# Mutating a nanobody against a Desulfuromonadia UPF0033 domain-containing protein

Target sequence: MSSSQCKTIDLRGQICPSTLLTALREVNSLKMELKTGDCSLLFLSDNRNSVTHISDAVGSMGYQVTVVKEEDYYRIVVCRQG

Starting nanobody (VHH): QVQLVESGGGMVQPGGSLRLSCAASGFTSGENIMSWVRRAPGKGPEWVSTISSSGRMTSYADSVKGRFTISRDNAKNTLYLQMNSLKPEDTALYYCTAITPEKDGDGYDVENYWGQGTQVTVSS

Modelled complex:
Amino acid sequence: MSSSQCKTIDLRGQICPSTLLTALREVNSLKMELKTGDCSLLFLSDNRNSVTHISDAVGSMGYQVTVVKEEDYYRIVVCRQG
Amino acid sequence: QVQLVESGGGMVQPGGSLRLSCAASGFTSGENIMSWVRRAPGKGPEWVSTISSSGRMTSYADSVKGRFTISRDNAKNTLYLQMNSLKPEDTALYYCTAITPEKDGDGYDVENYWGQGTQVTVSS
């Protein structure tokens, strides 16, 4: 299945709980596209605590969450469960 | 209706301890992500700590690591913050917050709830 990116949300410079709220709202707004596998959602964060809580919460909603560490930030890729 | 009520604030000397509580009602225990946020005089909100819905995952701001411990009792729908080795810079109004994930039925948005706050004052 192709996993093209629907949206990128840049959360760098933001901290919990604002980052978590934003992430959950974005996932909810793209629920149909994510569940069908039409696309994926990308979050950028430079806050490890945000990454941890976003990954846990979104994973508990039934999505596949992949975290990739870049040099000075994280990419959080959300797509349908495989 | 969701309500969050903080308690346990007060005045303490530097080096002292306090335990904050937040009684939650109006949602199912264990289905929310809870945080403590504080607001010092003349400053904007500062995140303190977050705990996952199960209580298994916790995180802390660097300024409080090793001194503060977040916990929750899902049977009592209550959030706690144990604060040790308190410093004058910890003086603030401490808020309990809860993020409720989407419920059954797609018509509801993710909500973020705040309590009224409990004052912590650390002074010599």

Numbering is sequential along each chain and follows no antibody scheme. The site on this UPF0033 protein was mostly helical. One stretch of the target offered hydrophobic Pro17, Leu20, Leu21 and Leu24, then polar Arg25, Asn28 and Lys31, and was covered largely by the binder's CDR3. A second ran from target Asn49 to Met61, with CDR2 lying against His53 and Asp56.

All structures and outcomes here are computed predictions, and none has been checked at the bench. Each step mutated the best design so far, called the reference.

## Step 1: Asn112Gln

Asn112 in CDR3 rested against target Leu21. The Asn112Gln variant was predicted to bind far more strongly than the starting design, and it became the reference.

Gln112 kept that contact, while binder Asp109 gained a hydrogen bond to target Asn28. The extra methylene may have let the loop settle better while keeping a polar tip.

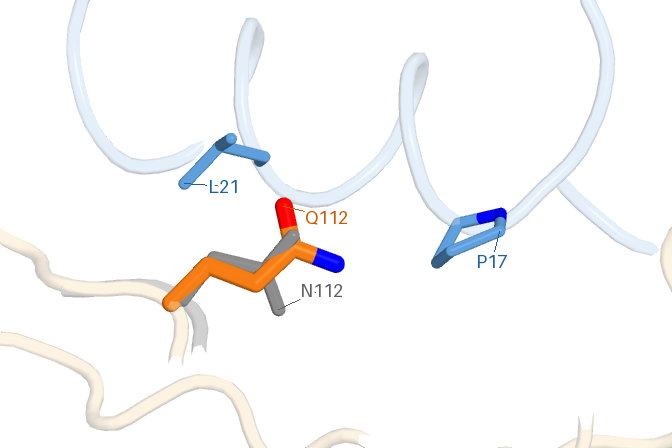
Asn112Gln beside target Pro17 and Leu21, with the old side chain gray, the new one orange and target residues blue. Dashes in these pictures mark polar contacts in a single prediction; the text follows the consensus of the predictions, so the two can differ.

## Step 2: Arg56His

Arg56 in CDR2 only grazed target Asp56. In the model, Arg56His rendered the binder neither more nor less potent, so the reference stayed.

His56 made no lasting contact with the target. Giving up such a marginal interaction apparently cost little.

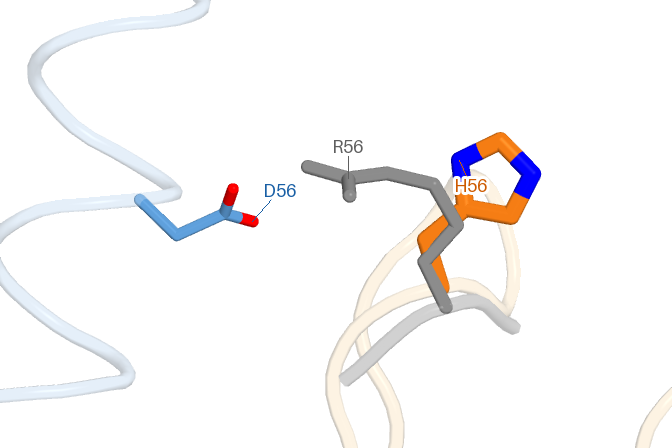
Arg56His beside target Asp56.

## Step 3: Gln112Ile

Gln112 lay against target Leu21. The predicted effect of Gln112Ile on binding was unfavorable, and glutamine was kept.

Ile112 touched target Pro17 as well as Leu21, but binder Glu102 and Asp109 both lost contact with target Asn28. The branched side chain may have shifted CDR3 at the expense of its other interactions.

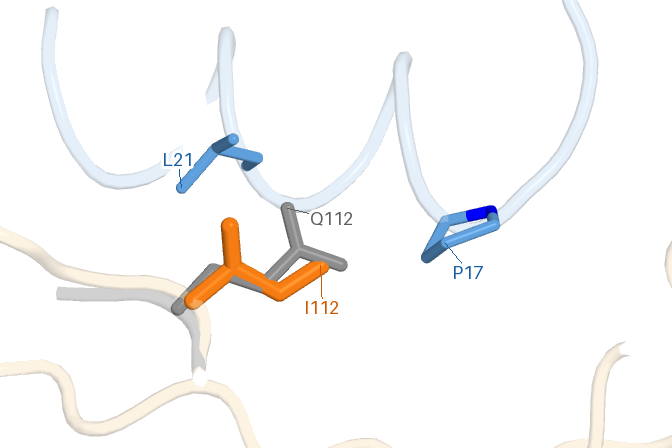
Gln112Ile with target Pro17 and Leu21.

## Step 4: Met57Asp

Met57 in CDR2 lay across target Thr52, His53 and Asp56. Computed affinity following Met57Asp turned out far lower, and the mutation was dropped.

The variant could not be placed reliably on the target. A likely cause was repulsion between the new carboxylate and target Asp56.

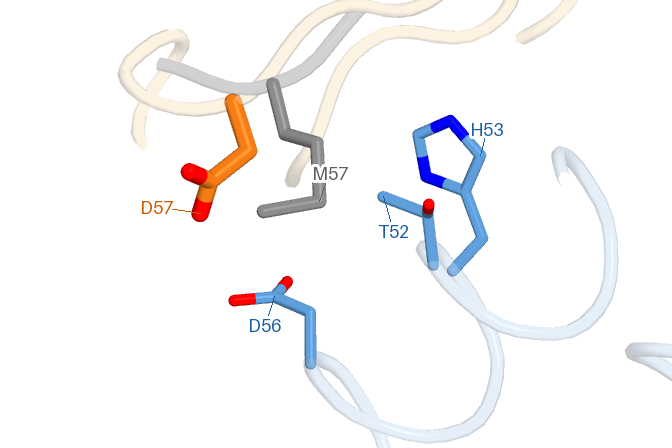
Met57Asp with target Thr52, His53 and Asp56.

## Step 5: Glu102Trp

Glu102 in CDR3 touched target Asn28 and formed a salt bridge with Lys31. With Glu102Trp in place, the binder was expected to bind about equally well, so the reference was unchanged.

Trp102 spread over target Val27, Asn28, Lys31 and Met61. The broader packing plausibly just repaid the lost charge pair.

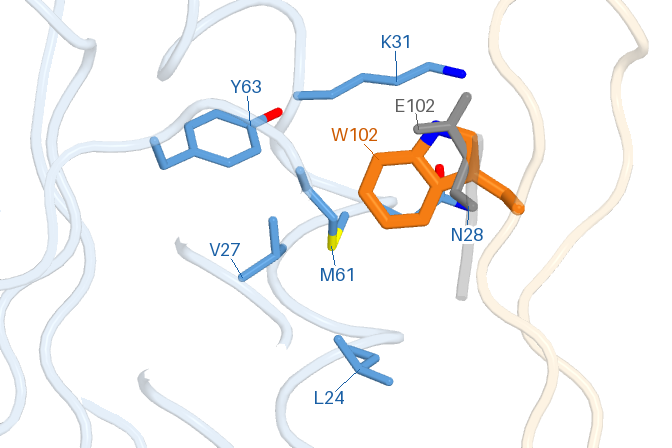
Glu102Trp among target Val27, Asn28, Lys31 and Met61.

## Step 6: Ser59Trp + Gly105Tyr

Ser59 in CDR2 touched target Asn49 and hydrogen-bonded to His53, while Gly105 in CDR3 brushed target Lys31. This variant seemed, by prediction, to bind far less strongly than the reference and was discarded.

No dependable binding geometry emerged. Tryptophan may have crowded the serine's small polar niche, but the two mutations were not separated.

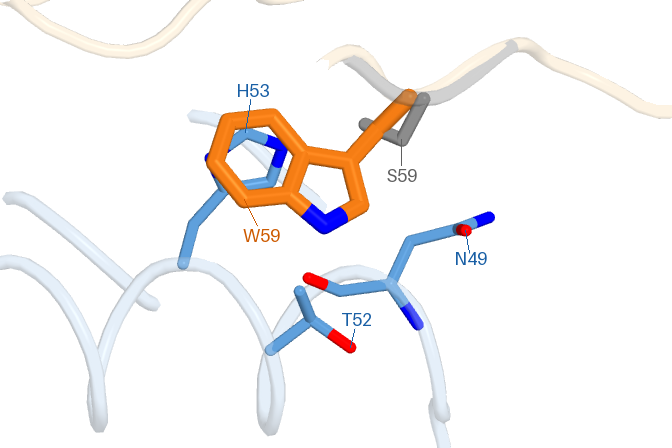
Ser59Trp, with the variant laid onto the earlier design's pose, near target Asn49, Thr52 and His53.

## Step 7: Ser52Tyr + Val110Met

Ser52 in CDR2 lightly touched target His53 and Asp56. Val110 in CDR3 sat on target Leu24 and Arg25, with a backbone hydrogen bond to the latter. Together the mutations rendered the binder far less potent in the model, and neither was kept.

The complex was too uncertain for its contacts to be read. Either the bulky ring or the longer methionine could have disrupted the fit.

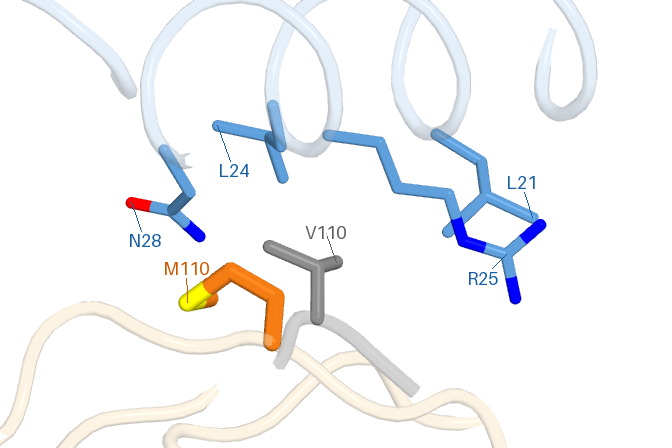
Val110Met with target Leu21, Leu24, Arg25 and Asn28.

## Step 8: Ile33Trp + Gln112Trp

Ile33 in CDR1 contacted target Leu20, and Gln112 contacted target Leu21. The pair was computed to be strongly unfavorable for binding and was dropped.

The binder found no convincing orientation. Two indole rings may have been more than this helix face could accommodate, though either alone might have been responsible.

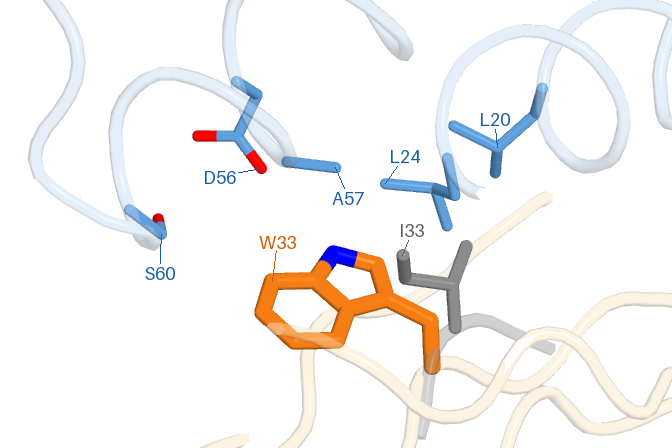
Ile33Trp near target Leu20, Leu24, Ala57 and Ser60.

## Step 9: Gln112Tyr

Gln112, still against target Leu21, was changed on its own. Predicted affinity following Gln112Tyr came out lower, so glutamine stayed.

Tyr112 reached target Pro17 and Leu21. Elsewhere, binder Ser59 gained packing against target His53, and binder Tyr60 a backbone hydrogen bond to target Asn49. These gains did not explain the decline, but as with isoleucine, reaching Pro17 brought no net benefit.

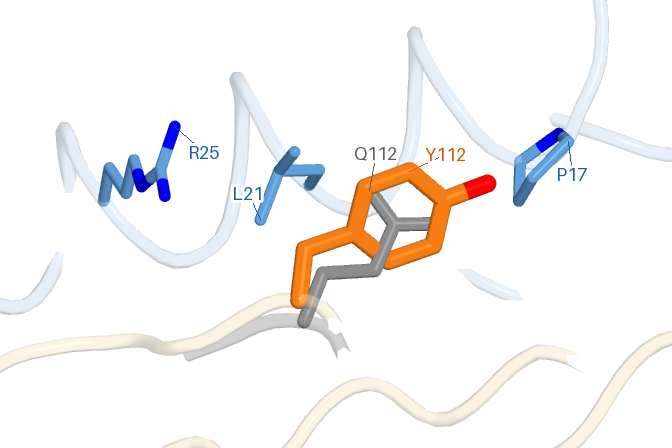
Gln112Tyr with target Pro17, Leu21 and Arg25.

## Step 10: Pro101Val

Pro101 in CDR3 had no persistent contact with the target. With Pro101Val in place, the binder was predicted to bind better, and this variant became the reference.

Val101 and binder Tyr108 both packed against target Met61. Tyr108 also hydrogen-bonded to that methionine's backbone and, through its own backbone, to target Asn28. In exchange, binder Glu102 and Asp109 let go of Asn28, and the salt bridge to target Lys31 disappeared. Removing the rigid proline probably allowed the loop to rearrange around the methionine.

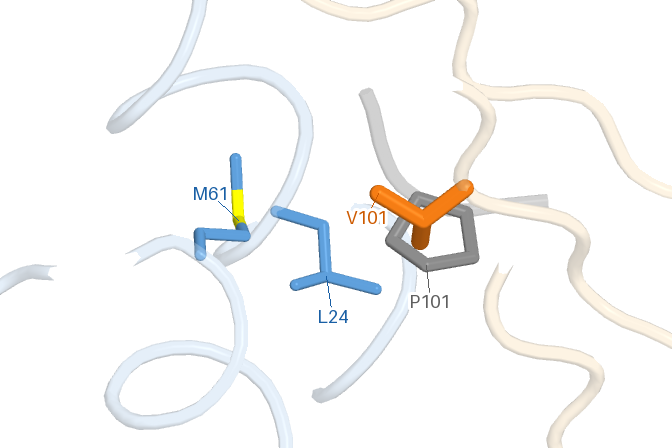
Pro101Val with target Leu24 and Met61.

## Step 11: Ser35Trp + Gly107Tyr

Ser35 in CDR1 skimmed target Pro17, and Gly107 in CDR3 was just within reach of target Asn28 and Lys31. The modelled variant appeared to bind far less strongly than the reference and was set aside.

It had no well-defined placement on the target. Position 35 may have lacked room for tryptophan, although the tyrosine could also have contributed.

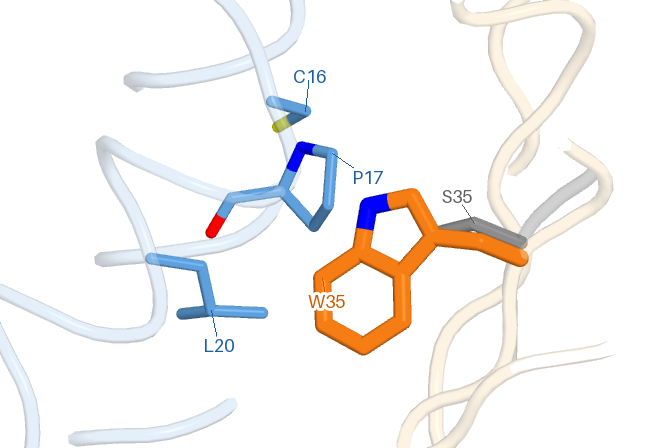
Ser35Trp near target Cys16, Pro17 and Leu20.

## Step 12: Thr50Ser

Thr50 in CDR2 leaned on target His53. Thr50Ser was predicted to render the binder less potent, and threonine was retained.

Ser50 still touched the histidine, so the contacts offered no clear explanation. Threonine's methyl group may have filled space or steadied the strand.

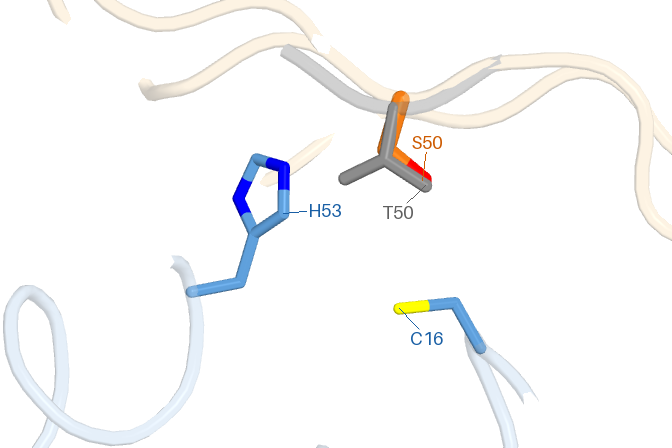
Thr50Ser with target Cys16 and His53.

## Step 13: Met57Asn + Ser59Leu

Met57 covered target Thr52, His53 and Asp56, while Ser59 touched target Asn49 and hydrogen-bonded to His53. The computed effect on binding was strongly unfavorable, and the reference stood.

Asn57 hydrogen-bonded to target Asp56, and Leu59 packed against target Asn49 and His53 without the serine's hydrogen bond. In the binder's framework, Trp47 left target Asn49 and replaced Val37 on target Pro17. This suggested that the disturbance had spread beyond CDR2.

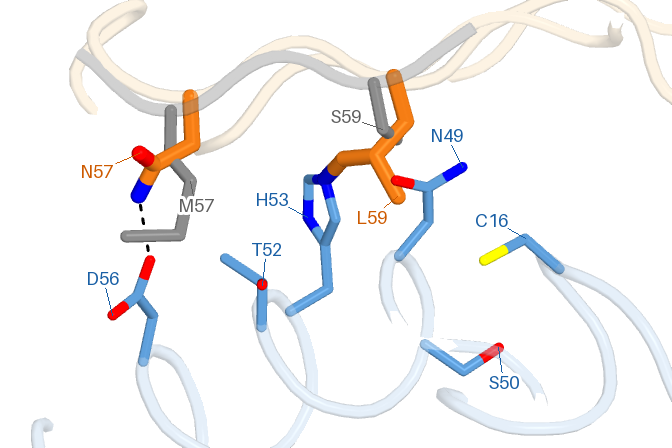
Met57Asn + Ser59Leu with target Asn49, Thr52, His53 and Asp56.

## Step 14: Gly107Trp + Gln112Phe

Gly107 made only glancing contact with target Asn28 and Lys31, and Gln112 rested on target Leu21. Modelled affinity following the two mutations turned out lower, so neither was carried forward.

Trp107 packed against target Asn28 and Lys31, and Phe112 against target Pro17 and Leu21. Binder Asp106 and Val110 gained backbone hydrogen bonds to target Lys31 and Arg25, respectively. The added contacts did not account for the result, which resembled other replacements of Gln112 but could not be assigned to either mutation.

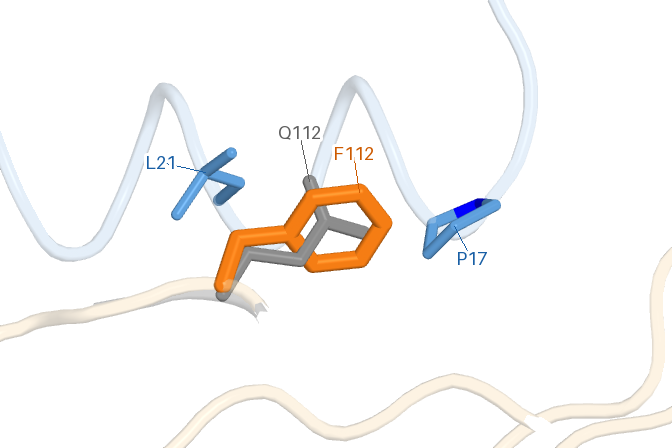
Gln112Phe with target Pro17 and Leu21.

## Step 15: Met57Asn

Met57, spanning target Thr52, His53 and Asp56, was now mutated alone. With Met57Asn in place, the binder was expected to bind about the same, and methionine stayed.

Asn57 touched target Thr52 and hydrogen-bonded to Asp56, plausibly offsetting the lost packing. Tolerance of a neutral amide supported charge repulsion as the problem in step 4. It also pointed to Ser59Leu, alone or in combination, as the source of the loss in step 13.

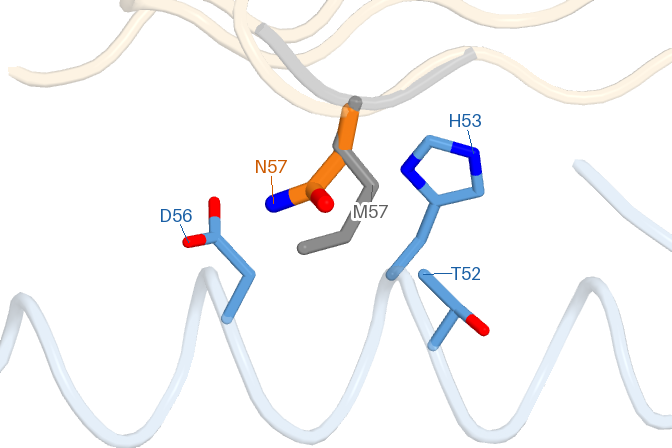
Met57Asn with target Thr52, His53 and Asp56.

## Step 16: Val110Leu

Val110 lay against target Leu24 and Arg25. The Val110Leu variant was predicted to bind less strongly than the reference and was not kept.

Leu110 additionally reached target Asn28, and binder Trp47 picked up target Ile15. The extra contacts left the decline unexplained, but losing valine's beta branch may have changed the loop's preferred shape.

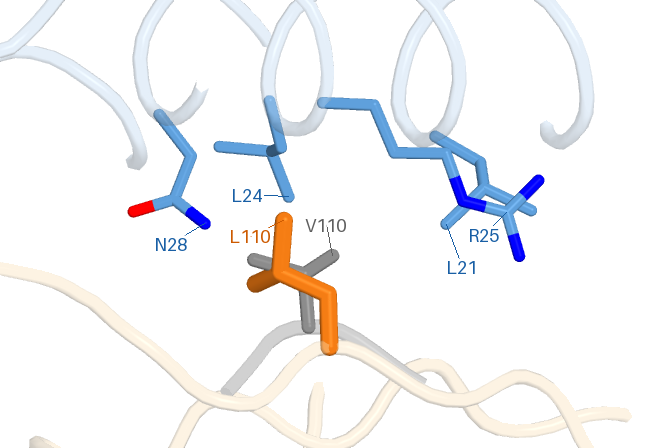
Val110Leu with target Leu21, Leu24, Arg25 and Asn28.

## Step 17: Glu31Met + Val110Ile

Glu31 in CDR1 touched target Ser60, and Val110 sat on target Leu24 and Arg25. In the model, the pair rendered the binder more potent, and both mutations entered the reference.

Met31 covered target Ala57 as well as Ser60. Ile110 contacted target Leu24, Arg25 and Asn28 and made a backbone hydrogen bond to Arg25. Methionine may have suited the nonpolar alanine, and isoleucine added reach while keeping a beta branch, but neither mutation was tested alone.

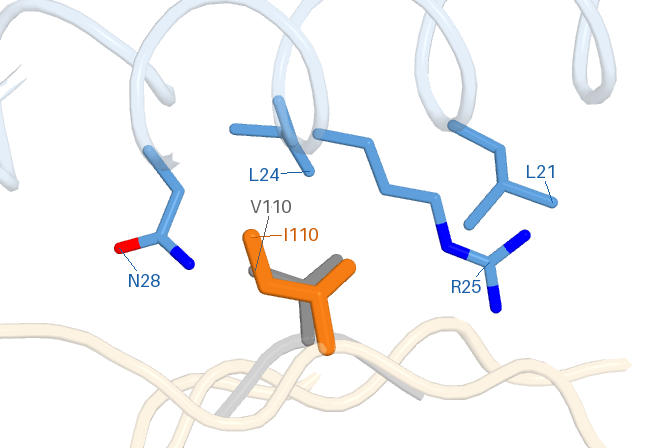
Val110Ile with target Leu21, Leu24, Arg25 and Asn28.

## Step 18: Ser59His

Ser59 sat against target Asn49 and hydrogen-bonded to His53. Ser59His was computed to be unfavorable for binding, so serine remained.

His59 still hydrogen-bonded to target His53 and packed against Asn49, Thr52 and His53. Since the bond survived, the likelier problem was size, which would also fit the leucine and tryptophan variants.

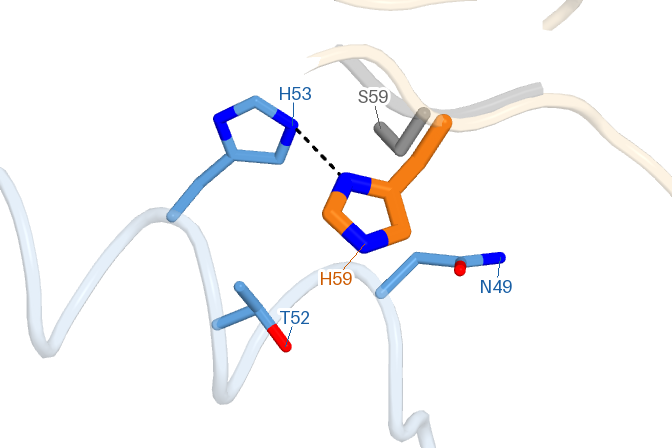
Ser59His with target Asn49, Thr52 and His53.

## Step 19: Met31Thr + Ile33Leu

In CDR1, Met31 covered target Ala57 and Ser60, and Ile33 contacted target Leu20. Predicted affinity following these mutations came out lower, and both were dropped.

Thr31 scarcely reached target Ser60, while Leu33 met target Ala57 instead of Leu20. Either loss of hydrophobic packing could have been responsible.

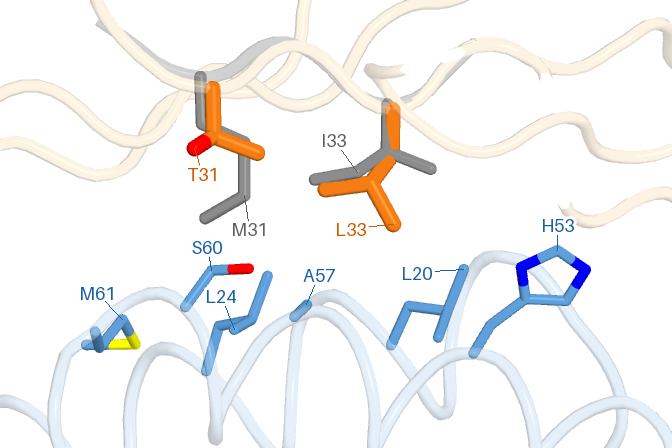
Met31Thr + Ile33Leu near target Leu20, Ala57 and Ser60.

## The final design and what this target wants

The best design was the step 17 variant, Glu31Met + Pro101Val + Val110Ile + Asn112Gln. It was predicted to bind far better than the start, with a confidently modelled interface.

Final sequence: QVQLVESGGGMVQPGGSLRLSCAASGFTSGMNIMSWVRRAPGKGPEWVSTISSSGRMTSYADSVKGRFTISRDNAKNTLYLQMNSLKPEDTALYYCTAITVEKDGDGYDIEQYWGQGTQVTVSS

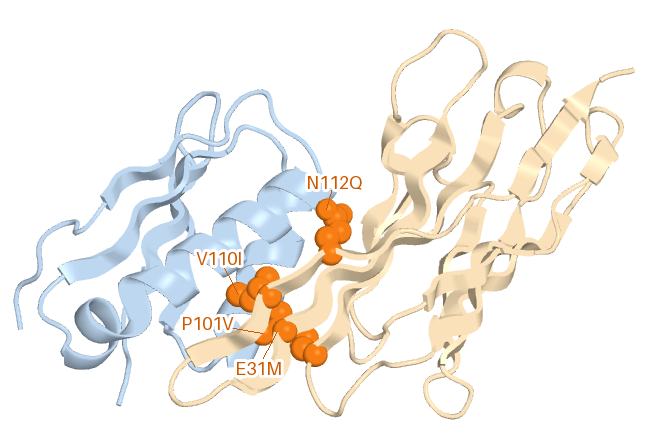
The final complex, with the target pale blue, the binder pale orange and side chains that differ from the start as orange spheres.

The predictions favored compact hydrophobic side chains along the target's leucine-rich helix: binder Val37 on Pro17, Ile33 on Leu20, Ile99 on Leu20 and Leu21, and a beta-branched residue at 110 on Leu24. In CDR3 they also preferred glutamine at 112 and valine over proline at 101, with Tyr108 resting on target Met61. Binder Met31 covered target Ala57 and Ser60, though its own contribution was never isolated.

Around target Asn49 and His53, the favored arrangement was binder Thr50 and a small, polar Ser59, supported by framework Trp47. Position 57 accepted methionine or asparagine. Salt bridges from binder Arg56 to target Asp56 and from binder Glu111 to target Arg25 completed the final interface.

The predictions argued against aspartate at binder position 57, larger residues at 59, leucine at 110, and hydrophobic or aromatic replacements at 112. Every double mutant that introduced an aromatic residue also fared worse, and additional contacts alone were a poor guide to predicted affinity.